Biochemist: The target is the ribosome assembly RNA-binding protein YhbY from Desulfobacterales: MEKLKGFEKKYLRGLAHGRKPLVLIGQKGVTPALFKAIDAALDTHELIKIKFNDFKEKDQKAAACDDIETQTGAVLVGTIGHMAIFYRPQADPDRRKIIIPGRPAKKNLSNI

The starting nanobody, numbered sequentially along its chain, is: EVQLVESGGGLVQAGGSLRLSCVASGITGGLNRMAWYRQPPGNERDWVATIGLFKTKYADSVKGRFTVSRDNAKNTLYLQMNSLEPEDTATYYCWDQYRRIWGQGTLVTVSS

Here is the predicted structure of the unmutated complex.
Amino acid sequence: MEKLKGFEKKYLRGLAHGRKPLVLIGQKGVTPALFKAIDAALDTHELIKIKFNDFKEKDQKAAACDDIETQTGAVLVGTIGHMAIFYRPQADPDRRKIIIPGRPAKKNLSNI
Amino acid sequence: EVQLVESGGGLVQAGGSLRLSCVASGITGGLNRMAWYRQPPGNERDWVATIGLFKTKYADSVKGRFTVSRDNAKNTLYLQMNSLEPEDTATYYCWDQYRRIWGQGTLVTVSS
């Protein structure tokens, strides 16, 4: 997947606006069980919201988001309050659910 | 700087086997979500397999014949290809999902 441009992240944030958070992250942070849930949610939805409960510091949320990107390969496309929005398209272009305007819908993404 | 270098391609008869390697240099912390793609002559690059933190997925055309694995001590991704068919002829590329980098490719030719 080619690196997302700013307007593409804005588009994805807009798509995520009405979605419910699918994963809740509490005081224990991102545990192995939560990484598994995040990975499964990304496989199903490609674009998900994650809610941070009881995180007191900005740095803790940023570190958790970095961990999620590293471990799952998802891209953080933005934060809204206690929500973080992550995007990971299907590896198979033929199975992708979300189409970013201006990008090829199918096989041309695999050539980038 | 991180680089991916594929090797192990070559000429093989139909029904034969081949193991490809993808060595990552400049990485600290090991490999995470990785994939294999292939580009048949005169065609677009197609997805072959993905190995993530918890599971491995395969394109329908290679299921049961190909196996992806990794050795994080060696920063190496592998593709074991069995029961090769002429349709498997392609340049094979490894892909690092998080870092969004491609290898240079290794050519596999399957003769009938």

Structural biologist: All structures and binding effects here are computed estimates, untested by experiment.

Biochemist: The first trial puts W95G and Q97Y into the binder's CDR3. True or false: this variant binds less tightly than the parent sequence.

Structural biologist: True, far less tightly, by prediction. Binder Trp95 grazes target Met1, and binder Gln97 rests against target Gly73. With one ring removed and another added, no reliable pose emerges, and either mutation could be responsible.

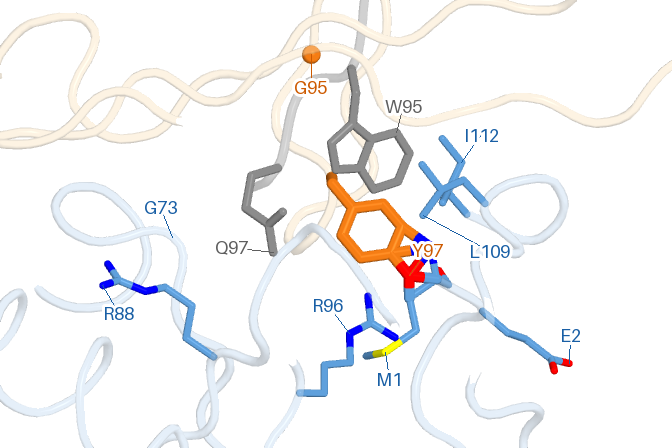
W95G and Q97Y are shown with target Met1, Gly73 and Arg88, with old side chains gray, new ones orange and target residues blue. Each close-up shows one of several predicted models, with close polar atoms joined by dashes; the text counts only contacts that most of the models share.

Biochemist: Would L53I with Y98W make a stronger or a weaker candidate?

Structural biologist: Much weaker, the prediction suggests. Leu53 in CDR2 brushes target Phe35 and Gln71, while Tyr98 in CDR3 lies against the target's helical Glu69 and Thr70. The variant has no dependable placement. Tryptophan may be too bulky there, though its effect isn't isolated.

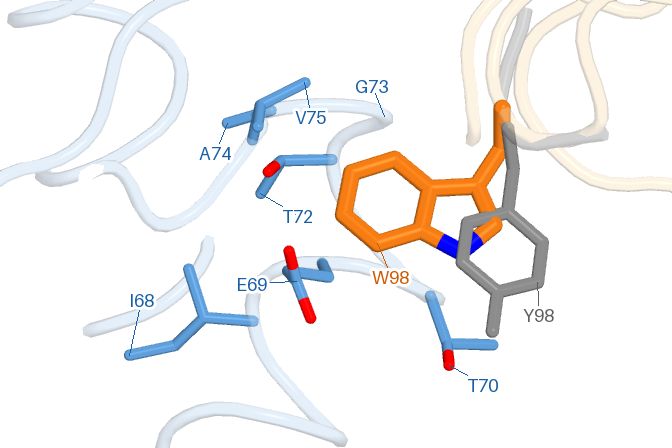
Y98W is overlaid on the earlier pose beside target Glu69 and Thr70.

Biochemist: Is N32L with Y98K an upgrade or a downgrade?

Structural biologist: A large predicted downgrade. Asn32 in CDR1 and binder Tyr98 both touch target Thr70. Leucine lacks the polar amide and lysine lacks the ring, which may be why the variant finds no convincing fit, despite target Glu69 offering lysine an opposite charge.

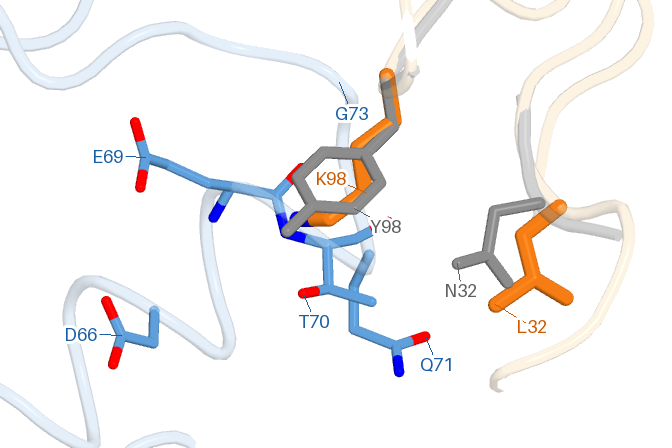
N32L and Y98K are overlaid on the earlier pose near target Glu69, Thr70 and Gln71.

Biochemist: Is the R33D, Y98R variant a poorer binder than the parent sequence?

Structural biologist: No, it is modelled as about equivalent, in a different pose. Arg33 in CDR1 forms salt bridges with target Asp39 and Asp43, whereas the new aspartate touches target Gly73. Binder Arg98 contacts target Ala91 and the like-charged Arg88, and hydrogen-bonds to the backbone of target Pro89. One set of contacts replaces another without a net gain, so the parent sequence stays.

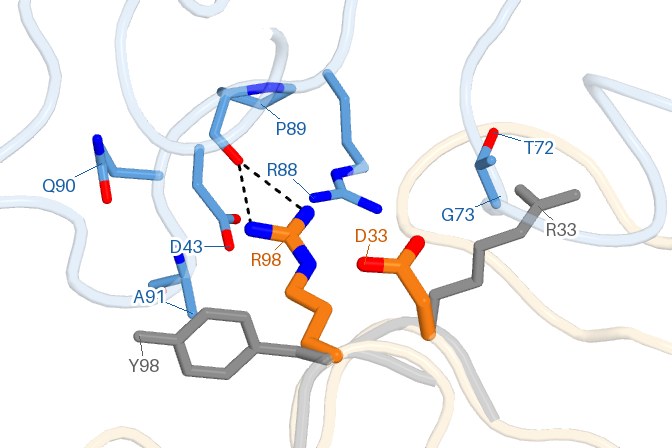
R33D and Y98R appear near target Gly73, Arg88 and Pro89, with the old binder overlaid on the new pose.

Biochemist: Would you label R33Q with F54M a gain, a loss or neutral?

Structural biologist: A large computed loss. Glutamine cannot keep binder Arg33's salt bridges, and methionine replaces the CDR2 ring that lies against target Phe35, Lys36 and Asp39. Either change might account for the lack of a credible pose.

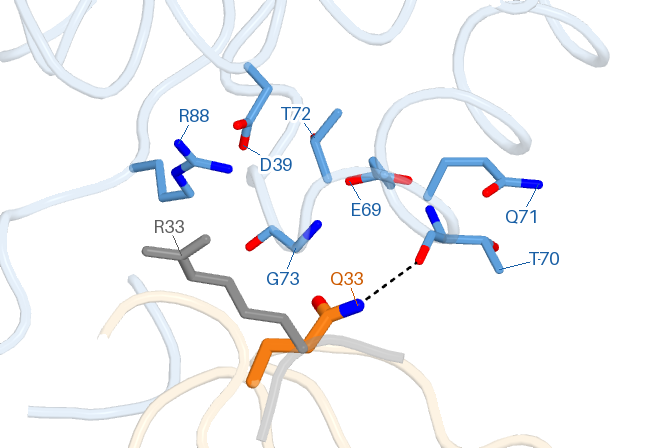
R33Q is shown with target Asp39, Thr72 and Arg88.

Biochemist: Is the K55A, R100Q variant a stronger binder?

Structural biologist: Yes, it is predicted to be far stronger, and it becomes the parent sequence. The pose shifts. Lys55 in CDR2 gives up a salt bridge with target Asp43, and alanine makes no steady contact. Arg100 in CDR3 only skims target Met1, Gly73 and Val75, whereas glutamine settles against target Lys3. Shedding positive charge near that lysine may help, but neither mutation can take the credit alone.

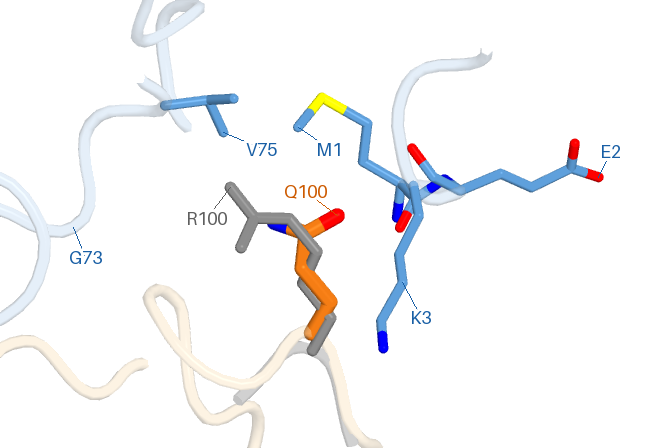
R100Q is shown with target Met1, Lys3, Gly73 and Val75.

Biochemist: True or false: adding N32S and Y98D weakens binding.

Structural biologist: True, severely, in the prediction. Both original binder residues touch target Thr70, and the variant has no trustworthy pose. Aspartate removes a ring and could be repelled by target Glu69, while serine shortens the binder's reach.

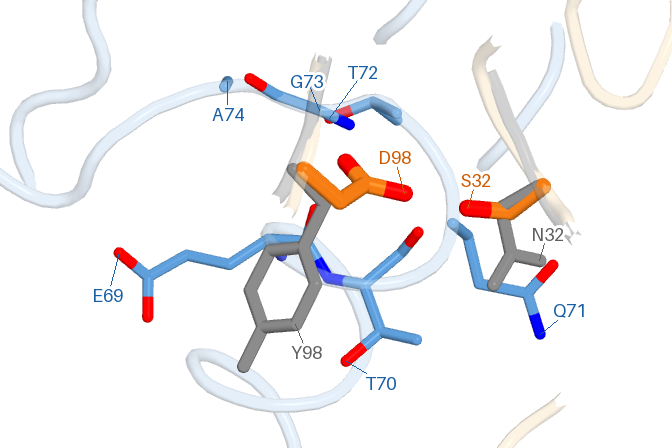
N32S and Y98D are overlaid on the earlier pose beside target Glu69, Thr70 and Gln71.

Biochemist: Would F54I with W95F be a stronger or a weaker candidate?

Structural biologist: Far weaker, as modelled. Binder Phe54 meets the target helix around Phe35, and binder Trp95 now rests on target Met1. Both replacements are hydrophobic but smaller, and the placement becomes uncertain, suggesting that shape matters at one site or both.

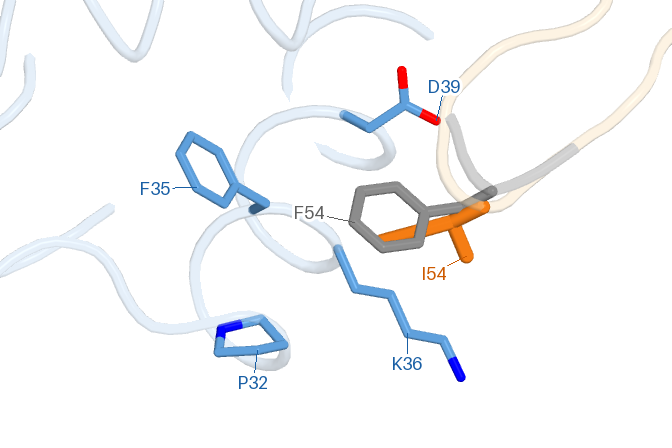
F54I is shown with target Phe35, Lys36 and Asp39.

Biochemist: Is N32D with T50L an upgrade or a downgrade?

Structural biologist: A steep downgrade is expected. Binder Asn32 touches target Thr70, and Thr50 in CDR2 just reaches target Ala91. The mutations add charge at one site and bulk at the other, but there is no reliable pose to show which is the trouble.

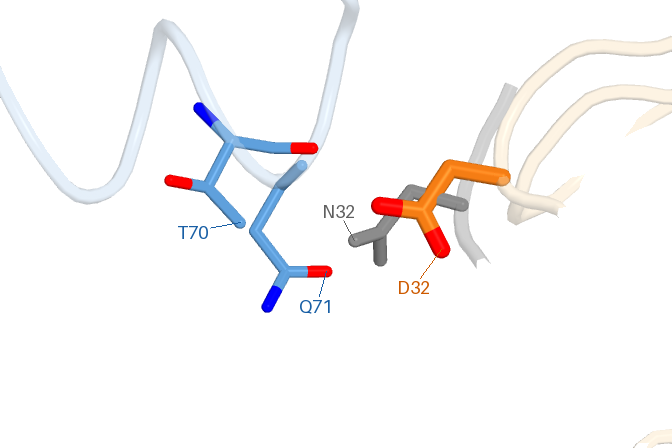
N32D is shown with target Thr70 and Gln71.

Biochemist: Does N32V with R33K make a poorer binder?

Structural biologist: Yes, much poorer, by prediction. Binder Arg33 pairs with target Asp39 and Asp43 and leans on target Thr72 and Arg88. Lysine keeps the charge but lacks the flat guanidinium group, and valine removes the amide beside target Thr70. Keeping the charge isn't enough to give this pair a clear fit.

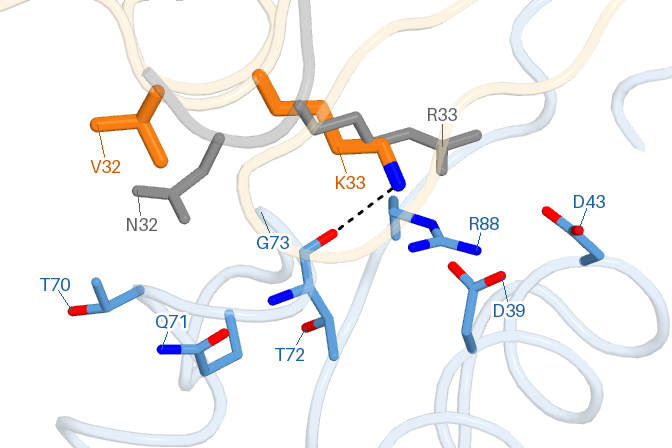
N32V and R33K are shown with target Asp39, Asp43, Thr70 and Arg88.

Biochemist: Gain, loss or neutral for N32R with F54L?

Structural biologist: A heavy predicted loss. Arginine may crowd the spot beside target Thr70, and leucine may cover target Phe35, Lys36 and Asp39 less well than a ring. These are inferences, since the variant yields no dependable complex.

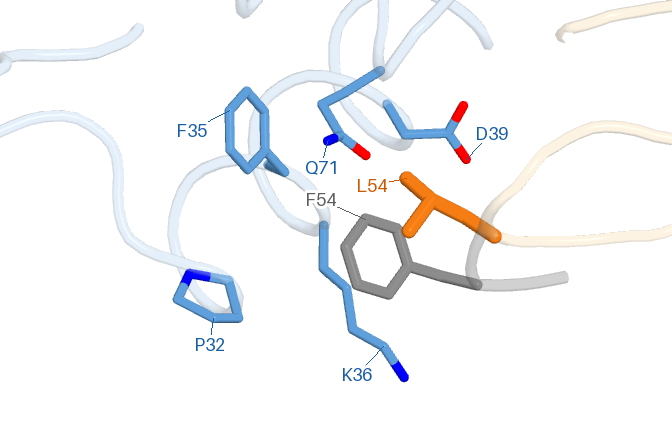
F54L is shown with target Phe35, Lys36 and Asp39.

Biochemist: Is the L53I, Q100M variant a stronger binder?

Structural biologist: Yes, it is computed to be stronger, and both mutations carry forward. Binder Ile53 touches target Gln71, as leucine does in the parent sequence. Binder Met100 extends glutamine's contact with target Lys3 to Met1 and Glu2, plausibly because its flexible, nonpolar chain fits along them. Elsewhere, binder Asn32 gains target Gln71, and binder Phe54 loses target Asp39. The mutations aren't separated, though tolerance of L53I here points toward Y98W in the second trial.

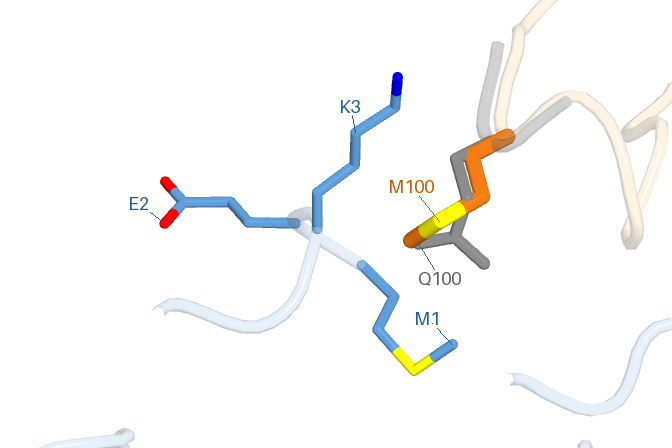
Q100M is shown with target Met1, Glu2 and Lys3.

Biochemist: True or false: the N32M, F54E variant binds less tightly than this parent sequence.

Structural biologist: True, by a wide predicted margin. Binder Asn32 now hydrogen-bonds to the backbone of target Thr70, which methionine's side chain is ill suited to do. Glutamate puts a charge where binder Phe54 meets target Phe35 and Lys36. Either could explain why no pose is convincing.

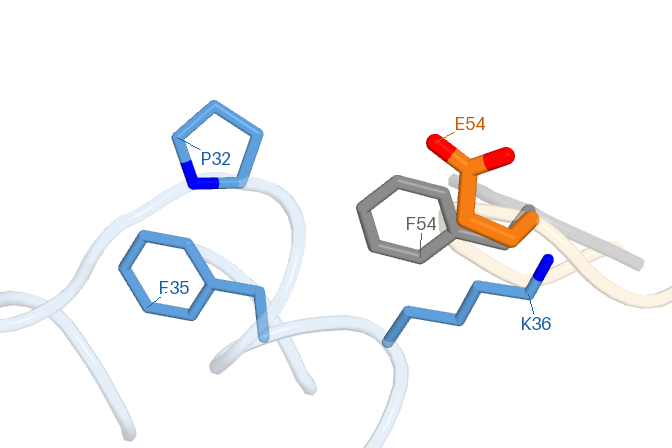
F54E is shown with target Pro32, Phe35 and Lys36.

Biochemist: Would Q97Y alone make a stronger or a weaker candidate?

Structural biologist: Much weaker, the modelling says. Binder Gln97 sits against target Gly73, and this mutation alone leaves the placement unresolved. Contact with glycine means approaching the backbone closely, so there may be no room for a rigid ring.

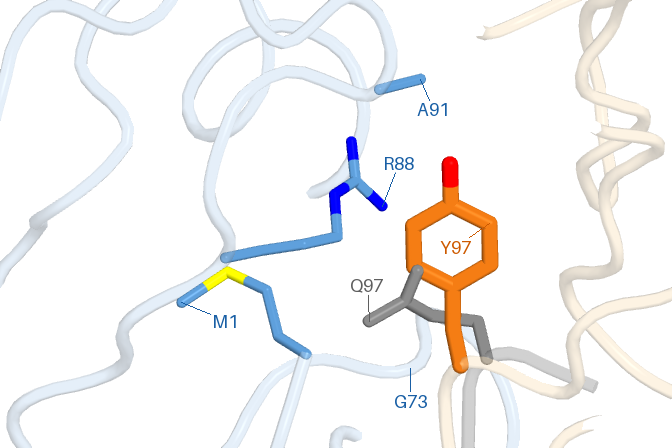
Q97Y is shown with target Met1, Gly73 and Arg88.

Biochemist: Is Y98R with M100R an upgrade or a downgrade?

Structural biologist: A major computed downgrade. Binder Tyr98 covers target Glu69 and Thr70, and binder Met100 lies along the target's first three residues. With two arginines, no clear pose appears, perhaps through lost packing or repulsion from target Lys3.

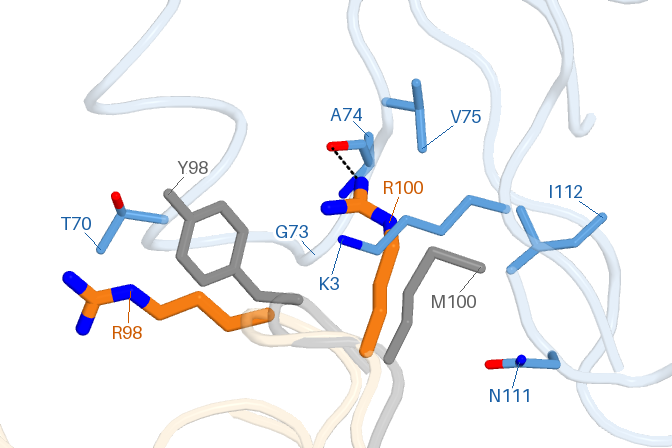
Y98R and M100R are shown with target Lys3, Thr70 and Gly73.

Biochemist: Is the K57Y variant a poorer binder?

Structural biologist: No, it is predicted to bind better, and it is kept. Lys57 in CDR2 forms a salt bridge with target Asp43, whereas tyrosine hydrogen-bonds to that aspartate and lies against both it and target Ala91. Binder Trp47, Thr50 and Phe54 gain contacts with target Pro93, Ala91 and Asp39, respectively. Binder Arg33 loses both salt bridges, and binder Tyr37 loses a hydrogen bond to the backbone of target Ala91. The added packing seems to outweigh those losses.

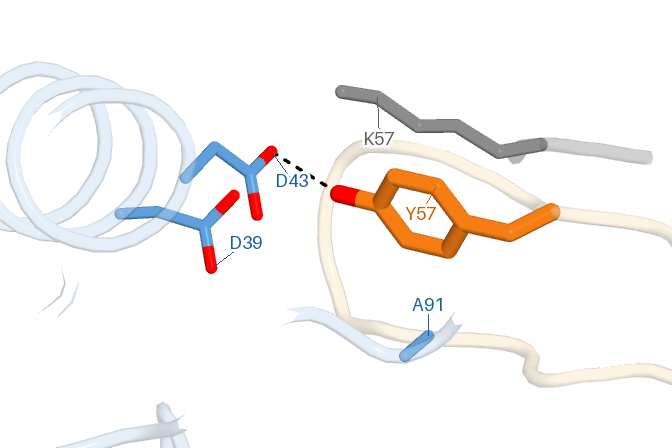
K57Y is shown with target Asp39, Asp43 and Ala91.

Biochemist: Which design comes out best overall?

Structural biologist: The one carrying L53I, K55A, K57Y and R100M, which has a confidently modelled interface and far better predicted binding than the start: EVQLVESGGGLVQAGGSLRLSCVASGITGGLNRMAWYRQPPGNERDWVATIGIFATYYADSVKGRFTVSRDNAKNTLYLQMNSLEPEDTATYYCWDQYRMIWGQGTLVTVSS

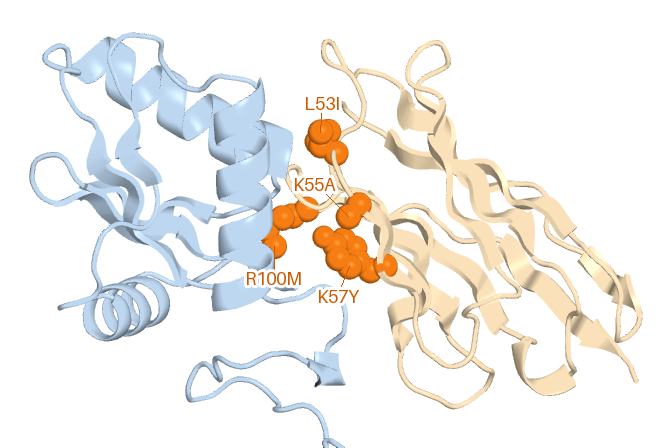
The final complex shows the target in pale blue and the binder in pale orange, with side chains changed from the start as orange spheres.

Biochemist: What does this target want from a binder?

Structural biologist: The predictions favor aromatic binder residues: Phe54 on the target helix at Phe35, Tyr57 at target Asp43 and Ala91, and Tyr98 on target Glu69 and Thr70, hydrogen-bonding to Asp66. Binder Trp47 covers the target's Ala91 to Pro93 loop, while binder Trp95 and an uncharged, flexible Met100 meet its N-terminus. They also favor amides at binder Asn32 and Gln97, which hydrogen-bond to the target backbone at Thr70 and Gly73. Salt bridges appear dispensable, although binder Arg33 remains against target Thr72 and Arg88.

The clearest thing to avoid is tyrosine at binder position 97. Replacing binder Asn32, Arg33, Phe54, Trp95 or Tyr98 also looks risky, even with similar side chains, though that evidence comes entirely from paired mutations.